# A minibinder for ribosomal protein uS7

Target, bacterial small ribosomal subunit protein uS7: MSRKSRKIKKKVSIDAKYSSRVIAKFVNRMMYDGKKSISEAIIYNSIDMLAEKLEENDKVAVFSKALDNIKPLVEVRSRRVGGATYQVPVEVREERREALAMKWIISAARKSSGKSMQEKLANELVNSYNSTGVAFKKKEDTHRMAEANRAFTHYRW

Starting binder, 63 residues: GDDDDDDDGESALLAKVMASAVPNIQAIRAADPGAVNPAAVKEAFDFLRDNGVDAFIEYLKSR

Structure prediction before any mutation:
């Protein structure tokens, strides 16, 4: 209890605080005009707010769970075969799942109104953690489209 | 409310689901003209409109 922990860092001491590749990627996607420090401040404050509102101690785990809830497993893509265009359900690769989830959370936060960006992002992250909100709805609709398209293929019309 | 998230989101998804079915049905009919029953198509689309996307998915799966 009386011991302070001290992180060993490499180059950028700010990112070393969490040592999380996922948070670093999220910072890059939020970047305003190439200004990393502004994005870092918004995101770190949002994660603090997220953990506080959920009364959870492990900030990285809470953020990761919120993100996981938004990652789509399947989506539809248009394919052309013999001059016809079909909507085909395809499994989403992990790198794209992560990219889509981050994109949808950031977009949802930016479109909300009346608050600072860190508050908007924290609110969307809380909703995402609880399997609700704008980004979660986007994930659900993506899956519902894919499920409907799979059912079309097997239905006897 | 007029704020976009309510019925418009669900109505937009319903329209997209219906629109995505048409090319698949047309492909089946092109491969086998007798494989598509127009009355069954109308019944399924009426069910989608009356009951929503989630119920429609289960309808299609249940056969």
């Amino acid at each position: 209890m009386s011991r302070k922990s001290r992180k060993i860092k490499k180059k950028v001491s700010i990112d070393a605080k969490y040592s999380s590749r996922v948070i670093a990627k999220f910072v890059n996607r939020m970047m305003y005009d190439g200004k990393k420090s502004i994005s870092e401040a918004i995101i770190y404050n949002s994660i603090d707010m997220l953990a506080e509102k959920l009364e959870e101690n492990d900030k990285v785990a809470v953020f990761s769970k919120a993100l996981d809830n938004i990652k789509p497993l399947v989506e539809v893509r248009s394919r052309r075969v013999g001059g016809a265009t079909y909507q085909v359900p395809v499994e989403v690769r992990e790198e794209r799942r992560e990219a889509l989830a981050m994109k949808w959370i950031i977009s949802a936060a930016r479109k909300s109104s009346g608050k600072s960006m860190q508050e908007k992002l924290a609110n969307e992250l809380v909703n995402s953690y609880n399997s609700t909100g704008v980004a979660f709805k986007k994930k659900e609709d993506t899956h519902r489209m894919a499920e409907a398209n799979r059912a079309f293929t097997h239905y006897r019309w | 409310g007029d704020d976009d998230d309510d019925d418009d989101g669900e109505s937009a998804l319903l329209a997209k689901v219906m629109a995505s079915a048409v090319p698949n049905i047309q492909a089946i009919r092109a491969a086998d003209p007798g494989a598509v029953n127009p009355a069954a198509v109308k019944e399924a689309f009426d069910f989608l409109r009356d009951n929503g996307v989630d119920a429609f998915i289960e309808y299609l799966k249940s056969r």

The target's site comprises a helical face from Lys137 to Thr153, a strand segment around Tyr86 and Gln87, and a tail ending in Trp157. Below, residues numbered up to 63 are the binder's, and higher numbers are the target's. Every structure and outcome here is a computer prediction, not an experimental measurement.

## Helix 1 and its neighbors

Trial 1 changes Leu13 to Phe and Ile28 to Arg. Leu13 rests on Asp141, Arg144 and Met145, while Ile28 grazes Trp157. The pair is predicted to be harmless, and the starting design remains the current lead. Phe13 covers the same patch and Arg28 hydrogen-bonds to the Tyr155 backbone, but lost packing at Lys16, Val17 and Ser20 may offset any gain.

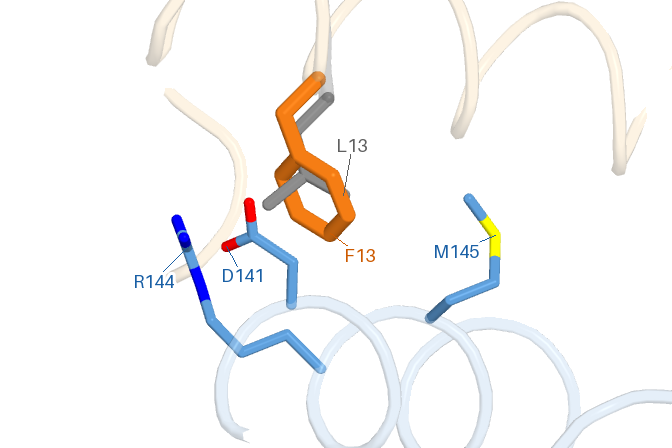
Leu13 to Phe beside Asp141, Arg144 and Met145, with the old side chain gray, the new one orange and target residues blue. Each close-up shows one of several predicted models, with close polar atoms joined by dashes; the description keeps to bonds found in a majority of the models.

Trial 2 mutates Pro23, in helix 1 and just brushing Thr85 and Tyr86, to Gln. The variant outperforms in silico and becomes the current lead. Gln23 packs against Gln87 and hydrogen-bonds to it; removing a helical proline may also help.

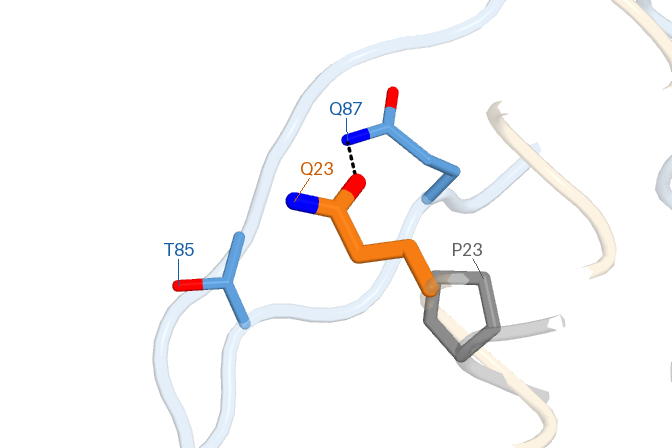
Pro23 to Gln, with Thr85 and Gln87.

Trial 3 combines Ser20 to Phe with Val53 to Pro. Ser20 touches Gln87 and Phe152 and hydrogen-bonds to Asn149; Val53, in helix 3, skims Arg144. The pair is predicted to be very harmful, leaving no reliable binding arrangement. A crowded ring or a distorted helix could be responsible.

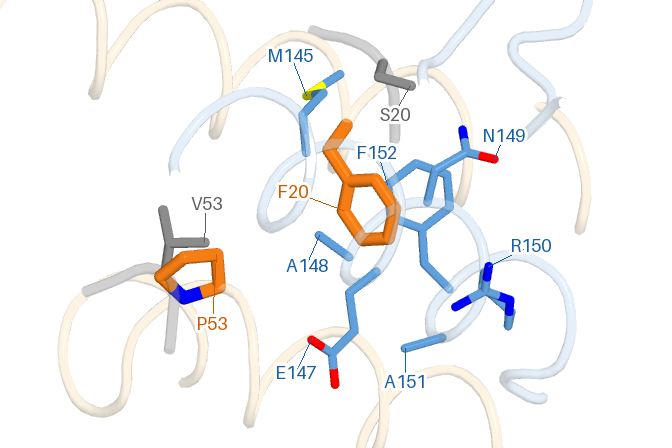
Ser20 to Phe and Val53 to Pro, overlaid on the earlier design's pose, near Met145, Asn149 and Phe152.

## Around Phe152 and the target's tail

Trial 4 makes Asn37 to Pro and Leu60 to Ser. Asn37, in a loop, shares a backbone hydrogen bond with Trp157, and Leu60, in helix 3, lies against Ala151, Phe152 and Tyr155. Predicted binding weakens. Pro37, which has no backbone NH, loses its contact, and Ser60 reaches only Ala151. Either loss could matter.

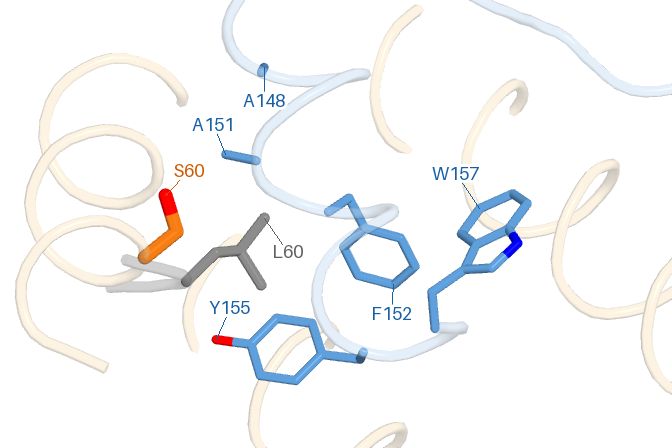
Leu60 to Ser, with Ala151, Phe152 and Tyr155.

Trial 5 changes Val17, which sits on Met145 and Ala148, to Phe, and Gln23, bonded to Gln87, to Leu. The variant underperforms badly in silico. Phe17 additionally touches Asn149 and Phe152, while Leu23 packs on Gln87 without a hydrogen bond. The ring may be too bulky here, though the lost bond is also a candidate.

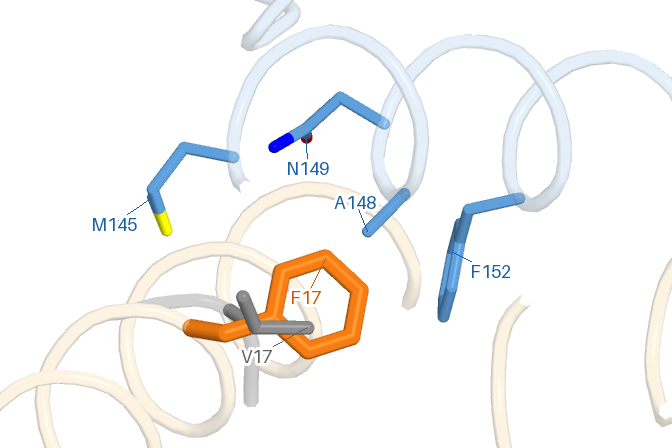
Val17 to Phe among Met145, Ala148, Asn149 and Phe152.

In trial 6, Ala21, which touches Phe152, becomes Leu. This is predicted to be harmless, and the current lead stays. Leu21 also reaches Trp157, while Ser20 loses Phe152. The spot appears to accept a larger nonpolar group without rewarding it.

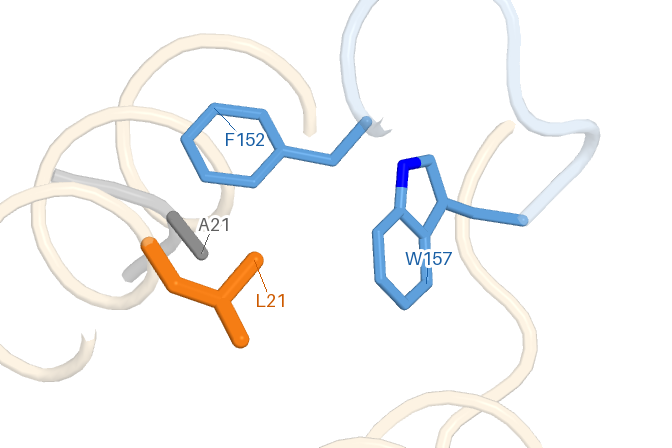
Ala21 to Leu, with Phe152 and Trp157.

Trial 7 pairs Asn24 to His with Ala30 to Arg, both in helix 1. Asn24 contacts Tyr86 and Phe152 and hydrogen-bonds to the Gln87 backbone; Ala30 has no stable partner. The pair is predicted to strengthen binding and is carried forward. His24 keeps those contacts and adds a hydrogen bond to Asn149, while Arg30 bonds to the Gly83 backbone. Histidine plausibly suits a site both aromatic and polar, but either mutation could supply the gain.

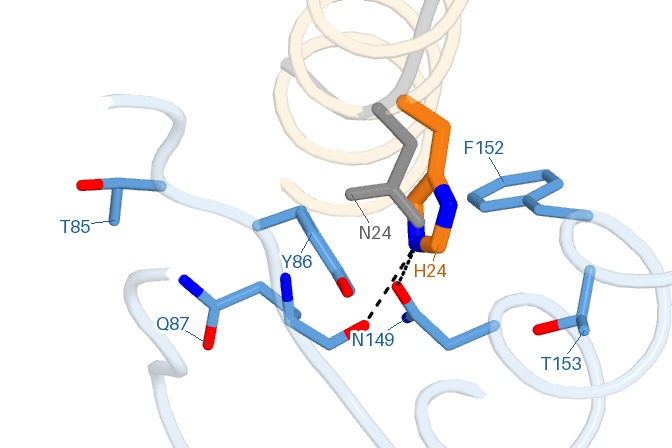
Asn24 to His, with Tyr86, Gln87, Asn149 and Phe152.

Trial 8 introduces Ala21 to Asn and Phe56 to Asp. Ala21 now touches Phe152 and Trp157, and Phe56, in helix 3, meets Phe152. Predicted binding weakens drastically, and no dependable pose emerges. Burying polar or charged groups against aromatic rings is probably costly, and the binder's own core may suffer.

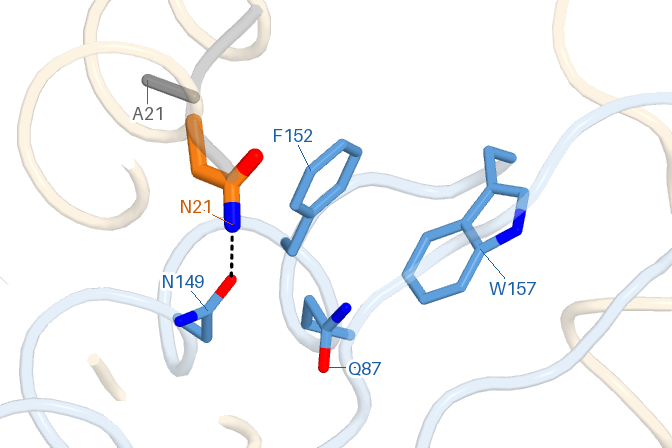
Ala21 to Asn, with Asn149, Phe152 and Trp157.

Trial 9 changes Ala35 to Tyr and Phe45 to Glu. Ala35, in a loop, grazes Trp157, while Phe45, in helix 2, packs against it. The pair is predicted to be harmful. Tyr35 remains marginal, and both Glu45 and Ala21 lose Trp157, suggesting that the tryptophan needs nonpolar cover.

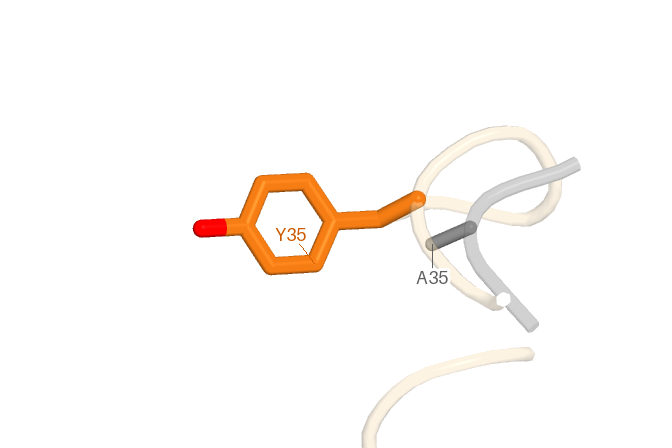
Ala35 to Tyr, with no target residue near enough to draw.

## Met145, Arg144 and the edges of the site

Trial 10 makes Lys16 to Ser and Ala40 to Gly. Lys16 leans on Met145, and Ala40, in helix 2, brushes Trp157. The variant holds level in silico and is not kept. Ser16 still touches Met145, while Gly40 has no lasting contact. Neither old side chain seems essential.

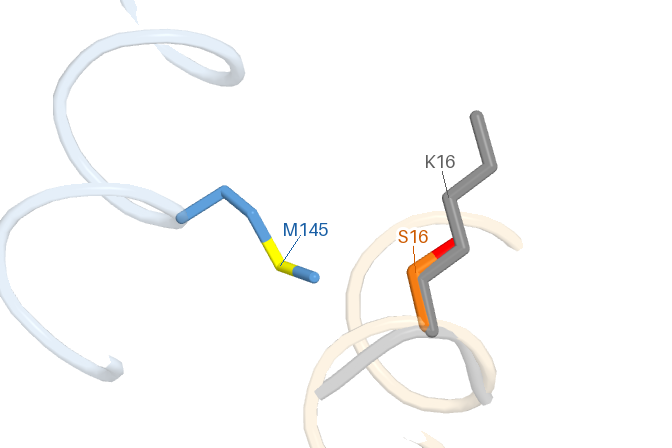
Lys16 to Ser beside Met145.

Trial 11 changes Leu13, now on Asp141 and Arg144, to Val, and the terminal Arg63, on Tyr155, to Lys. The result underperforms in silico. Lys63 keeps its partner, but Val13 no longer reaches Arg144, and Gln23 loses its bond to Gln87. Valine may be too short for this patch.

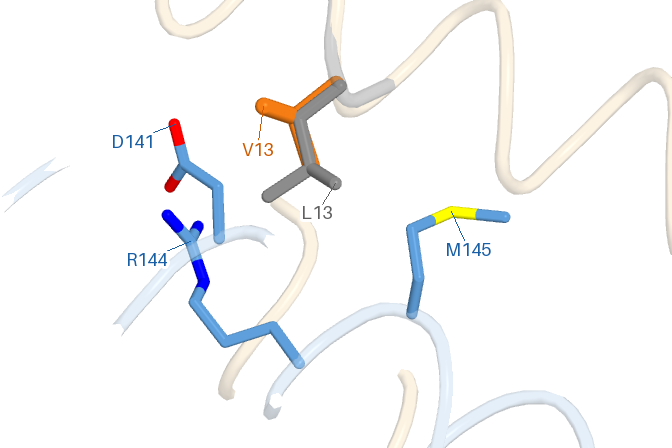
Leu13 to Val, with Asp141, Arg144 and Met145.

Trial 12 joins Val53 to Ile with Asp54 to Lys. Val53 skims Arg144, with which Asp54 forms a salt bridge. Together they are predicted to weaken binding. Ile53 stays peripheral, the salt bridge disappears, and Ile57 and Lys61 lose packing. Placing a positive charge near an arginine is the likely cause.

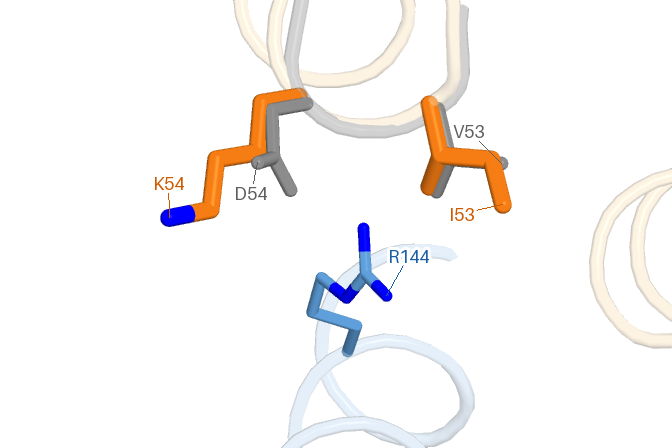
Asp54 to Lys and Val53 to Ile near Arg144.

In trial 13, Lys16, against Met145, becomes Gln, and Ile25, against Trp157, becomes Ala. The combination is predicted to be harmful. Both positions keep their partners, so the contacts offer no clear explanation, although alanine presumably covers less of the ring.

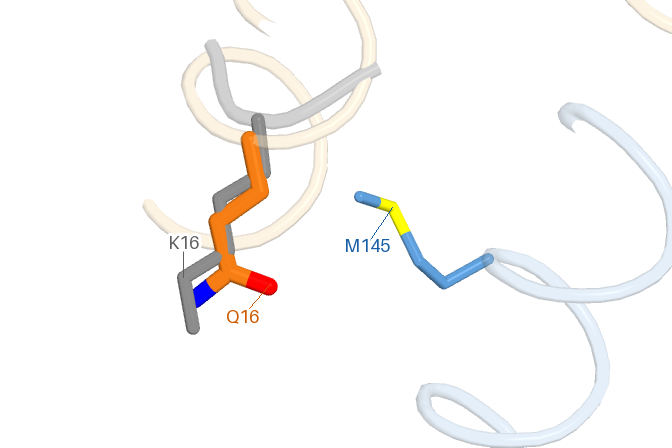
Lys16 to Gln beside Met145.

Trial 14 makes Glu10 to Gln and Ala21 to Ser. Glu10 forms salt bridges with Lys137 and Arg144, despite lying near the like-charged Asp141; Ala21 touches Phe152 and Trp157. The variant underperforms by a wide margin in silico. Gln10 has no stable contact, and Ser21 keeps only Phe152. Lost charge pairing and a hydroxyl in a nonpolar spot may both contribute.

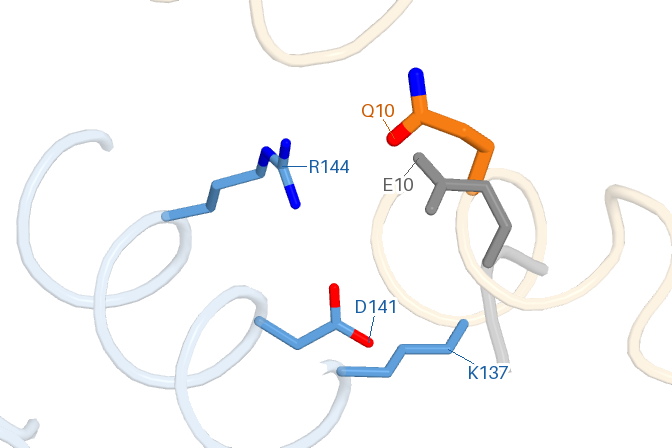
Glu10 to Gln, with Lys137, Asp141 and Arg144.

Trial 15 combines Leu13 to Phe with Ala40 to Lys. Leu13 lies on Asp141 and Arg144, and Ala40 just reaches Trp157. The pair is predicted to be helpful and becomes the current lead. Phe13 extends to Met145, while Lys40 packs on Tyr155 and hydrogen-bonds to the Arg156 backbone. Since Phe13 brings no net gain in trial 1, Lys40 may matter more, but neither is tested alone.

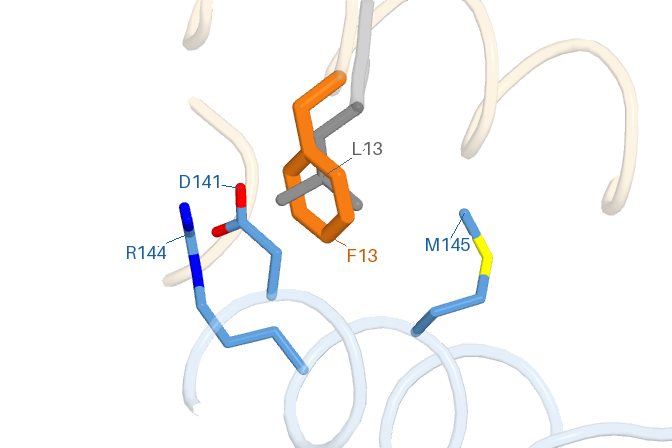
Leu13 to Phe, with Asp141, Arg144 and Met145.

## Along helix 1 and the N-terminus

Trial 16 changes only Lys16, now grazing Met145, to Gln. The mutation is predicted to be harmless and is not adopted. Gln16 is just as marginal, which points to Ile25 to Ala as the problem in trial 13, although the background differs.

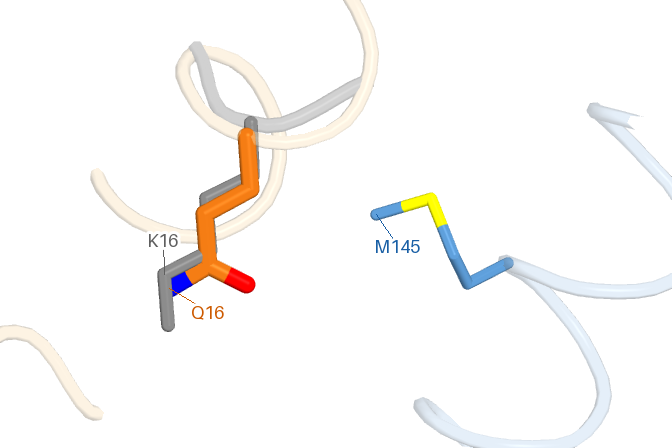
Lys16 to Gln near Met145.

Trial 17 mutates Asp4, in the N-terminal loop and without a regular partner, to Glu. Predicted binding is essentially unchanged, so the current lead stands. Glu4 keeps the charge and likewise makes no stable contact.

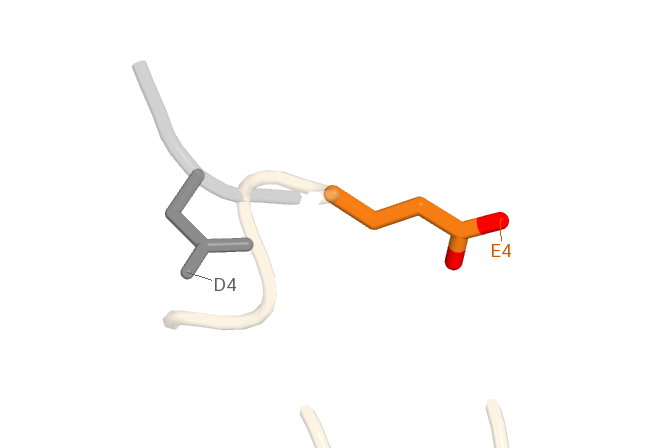
Asp4 to Glu, with the old binder overlaid on the new pose and no target residue near enough to draw.

Trial 18 pairs Ser20 to Phe with Ala27 to Leu. Ser20 hydrogen-bonds to Asn149, and Ala27 rests on Tyr86. The pair is predicted to weaken binding sharply. Phe20 touches Val76, Gln87, Met145, Asn149 and Phe152 but gives up the hydrogen bond. Leu27 only brushes Thr85, and both it and Gln23 lose Tyr86. Together with trial 3, this suggests that a ring crowds position 20, though it is never tried alone.

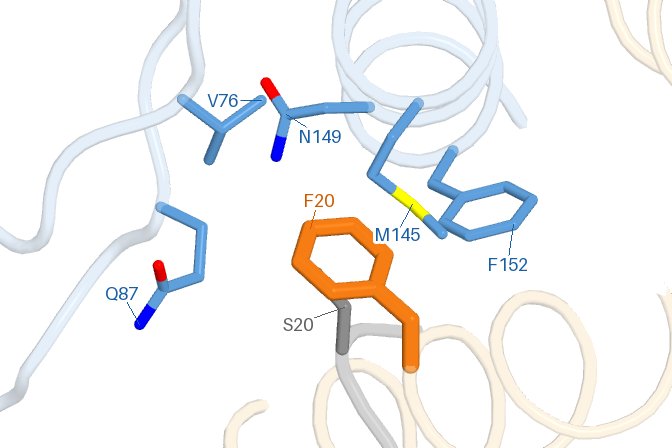
Ser20 to Phe among Val76, Gln87, Met145, Asn149 and Phe152.

## The whole interface

The best design comes from trial 15 and far outperforms the start in silico, with a confidently predicted interface. It carries Leu13 to Phe, Pro23 to Gln, Asn24 to His, Ala30 to Arg and Ala40 to Lys. In this model, Gln23 packs on Tyr86 and Arg30 on Gly83, without their earlier hydrogen bonds.

Final sequence: GDDDDDDDGESAFLAKVMASAVQHIQAIRRADPGAVNPAKVKEAFDFLRDNGVDAFIEYLKSR

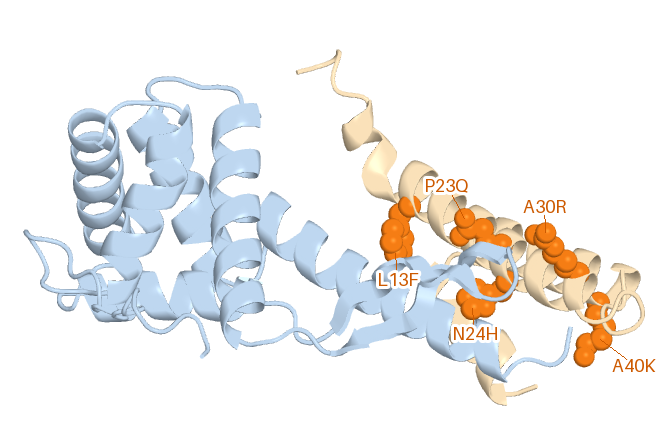
The final complex, target pale blue and binder pale orange, with side chains that differ from the start as orange spheres.

Most mutations come in pairs, so individual preferences are inferences. The predictions favor nonpolar side chains at binder positions 21, 25, 45, 56 and 60, covering the target's Phe152, Tyr155 and Trp157. They favor acidic residues at 10 and 54 facing Arg144, and Leu or Phe at 13. Small Ser20 and His24 supply hydrogen bonds to Asn149, Gln23 meets the strand, and the long, basic Arg30 and Lys40 reach the edges of the site. Asn37 holds Trp157 through its backbone, while positions 4 and 16 appear tolerant.

The predictions disfavor bulky rings at 17 and 20, proline at 37 or 53, polar groups within the aromatic patch, and positive charge at 54.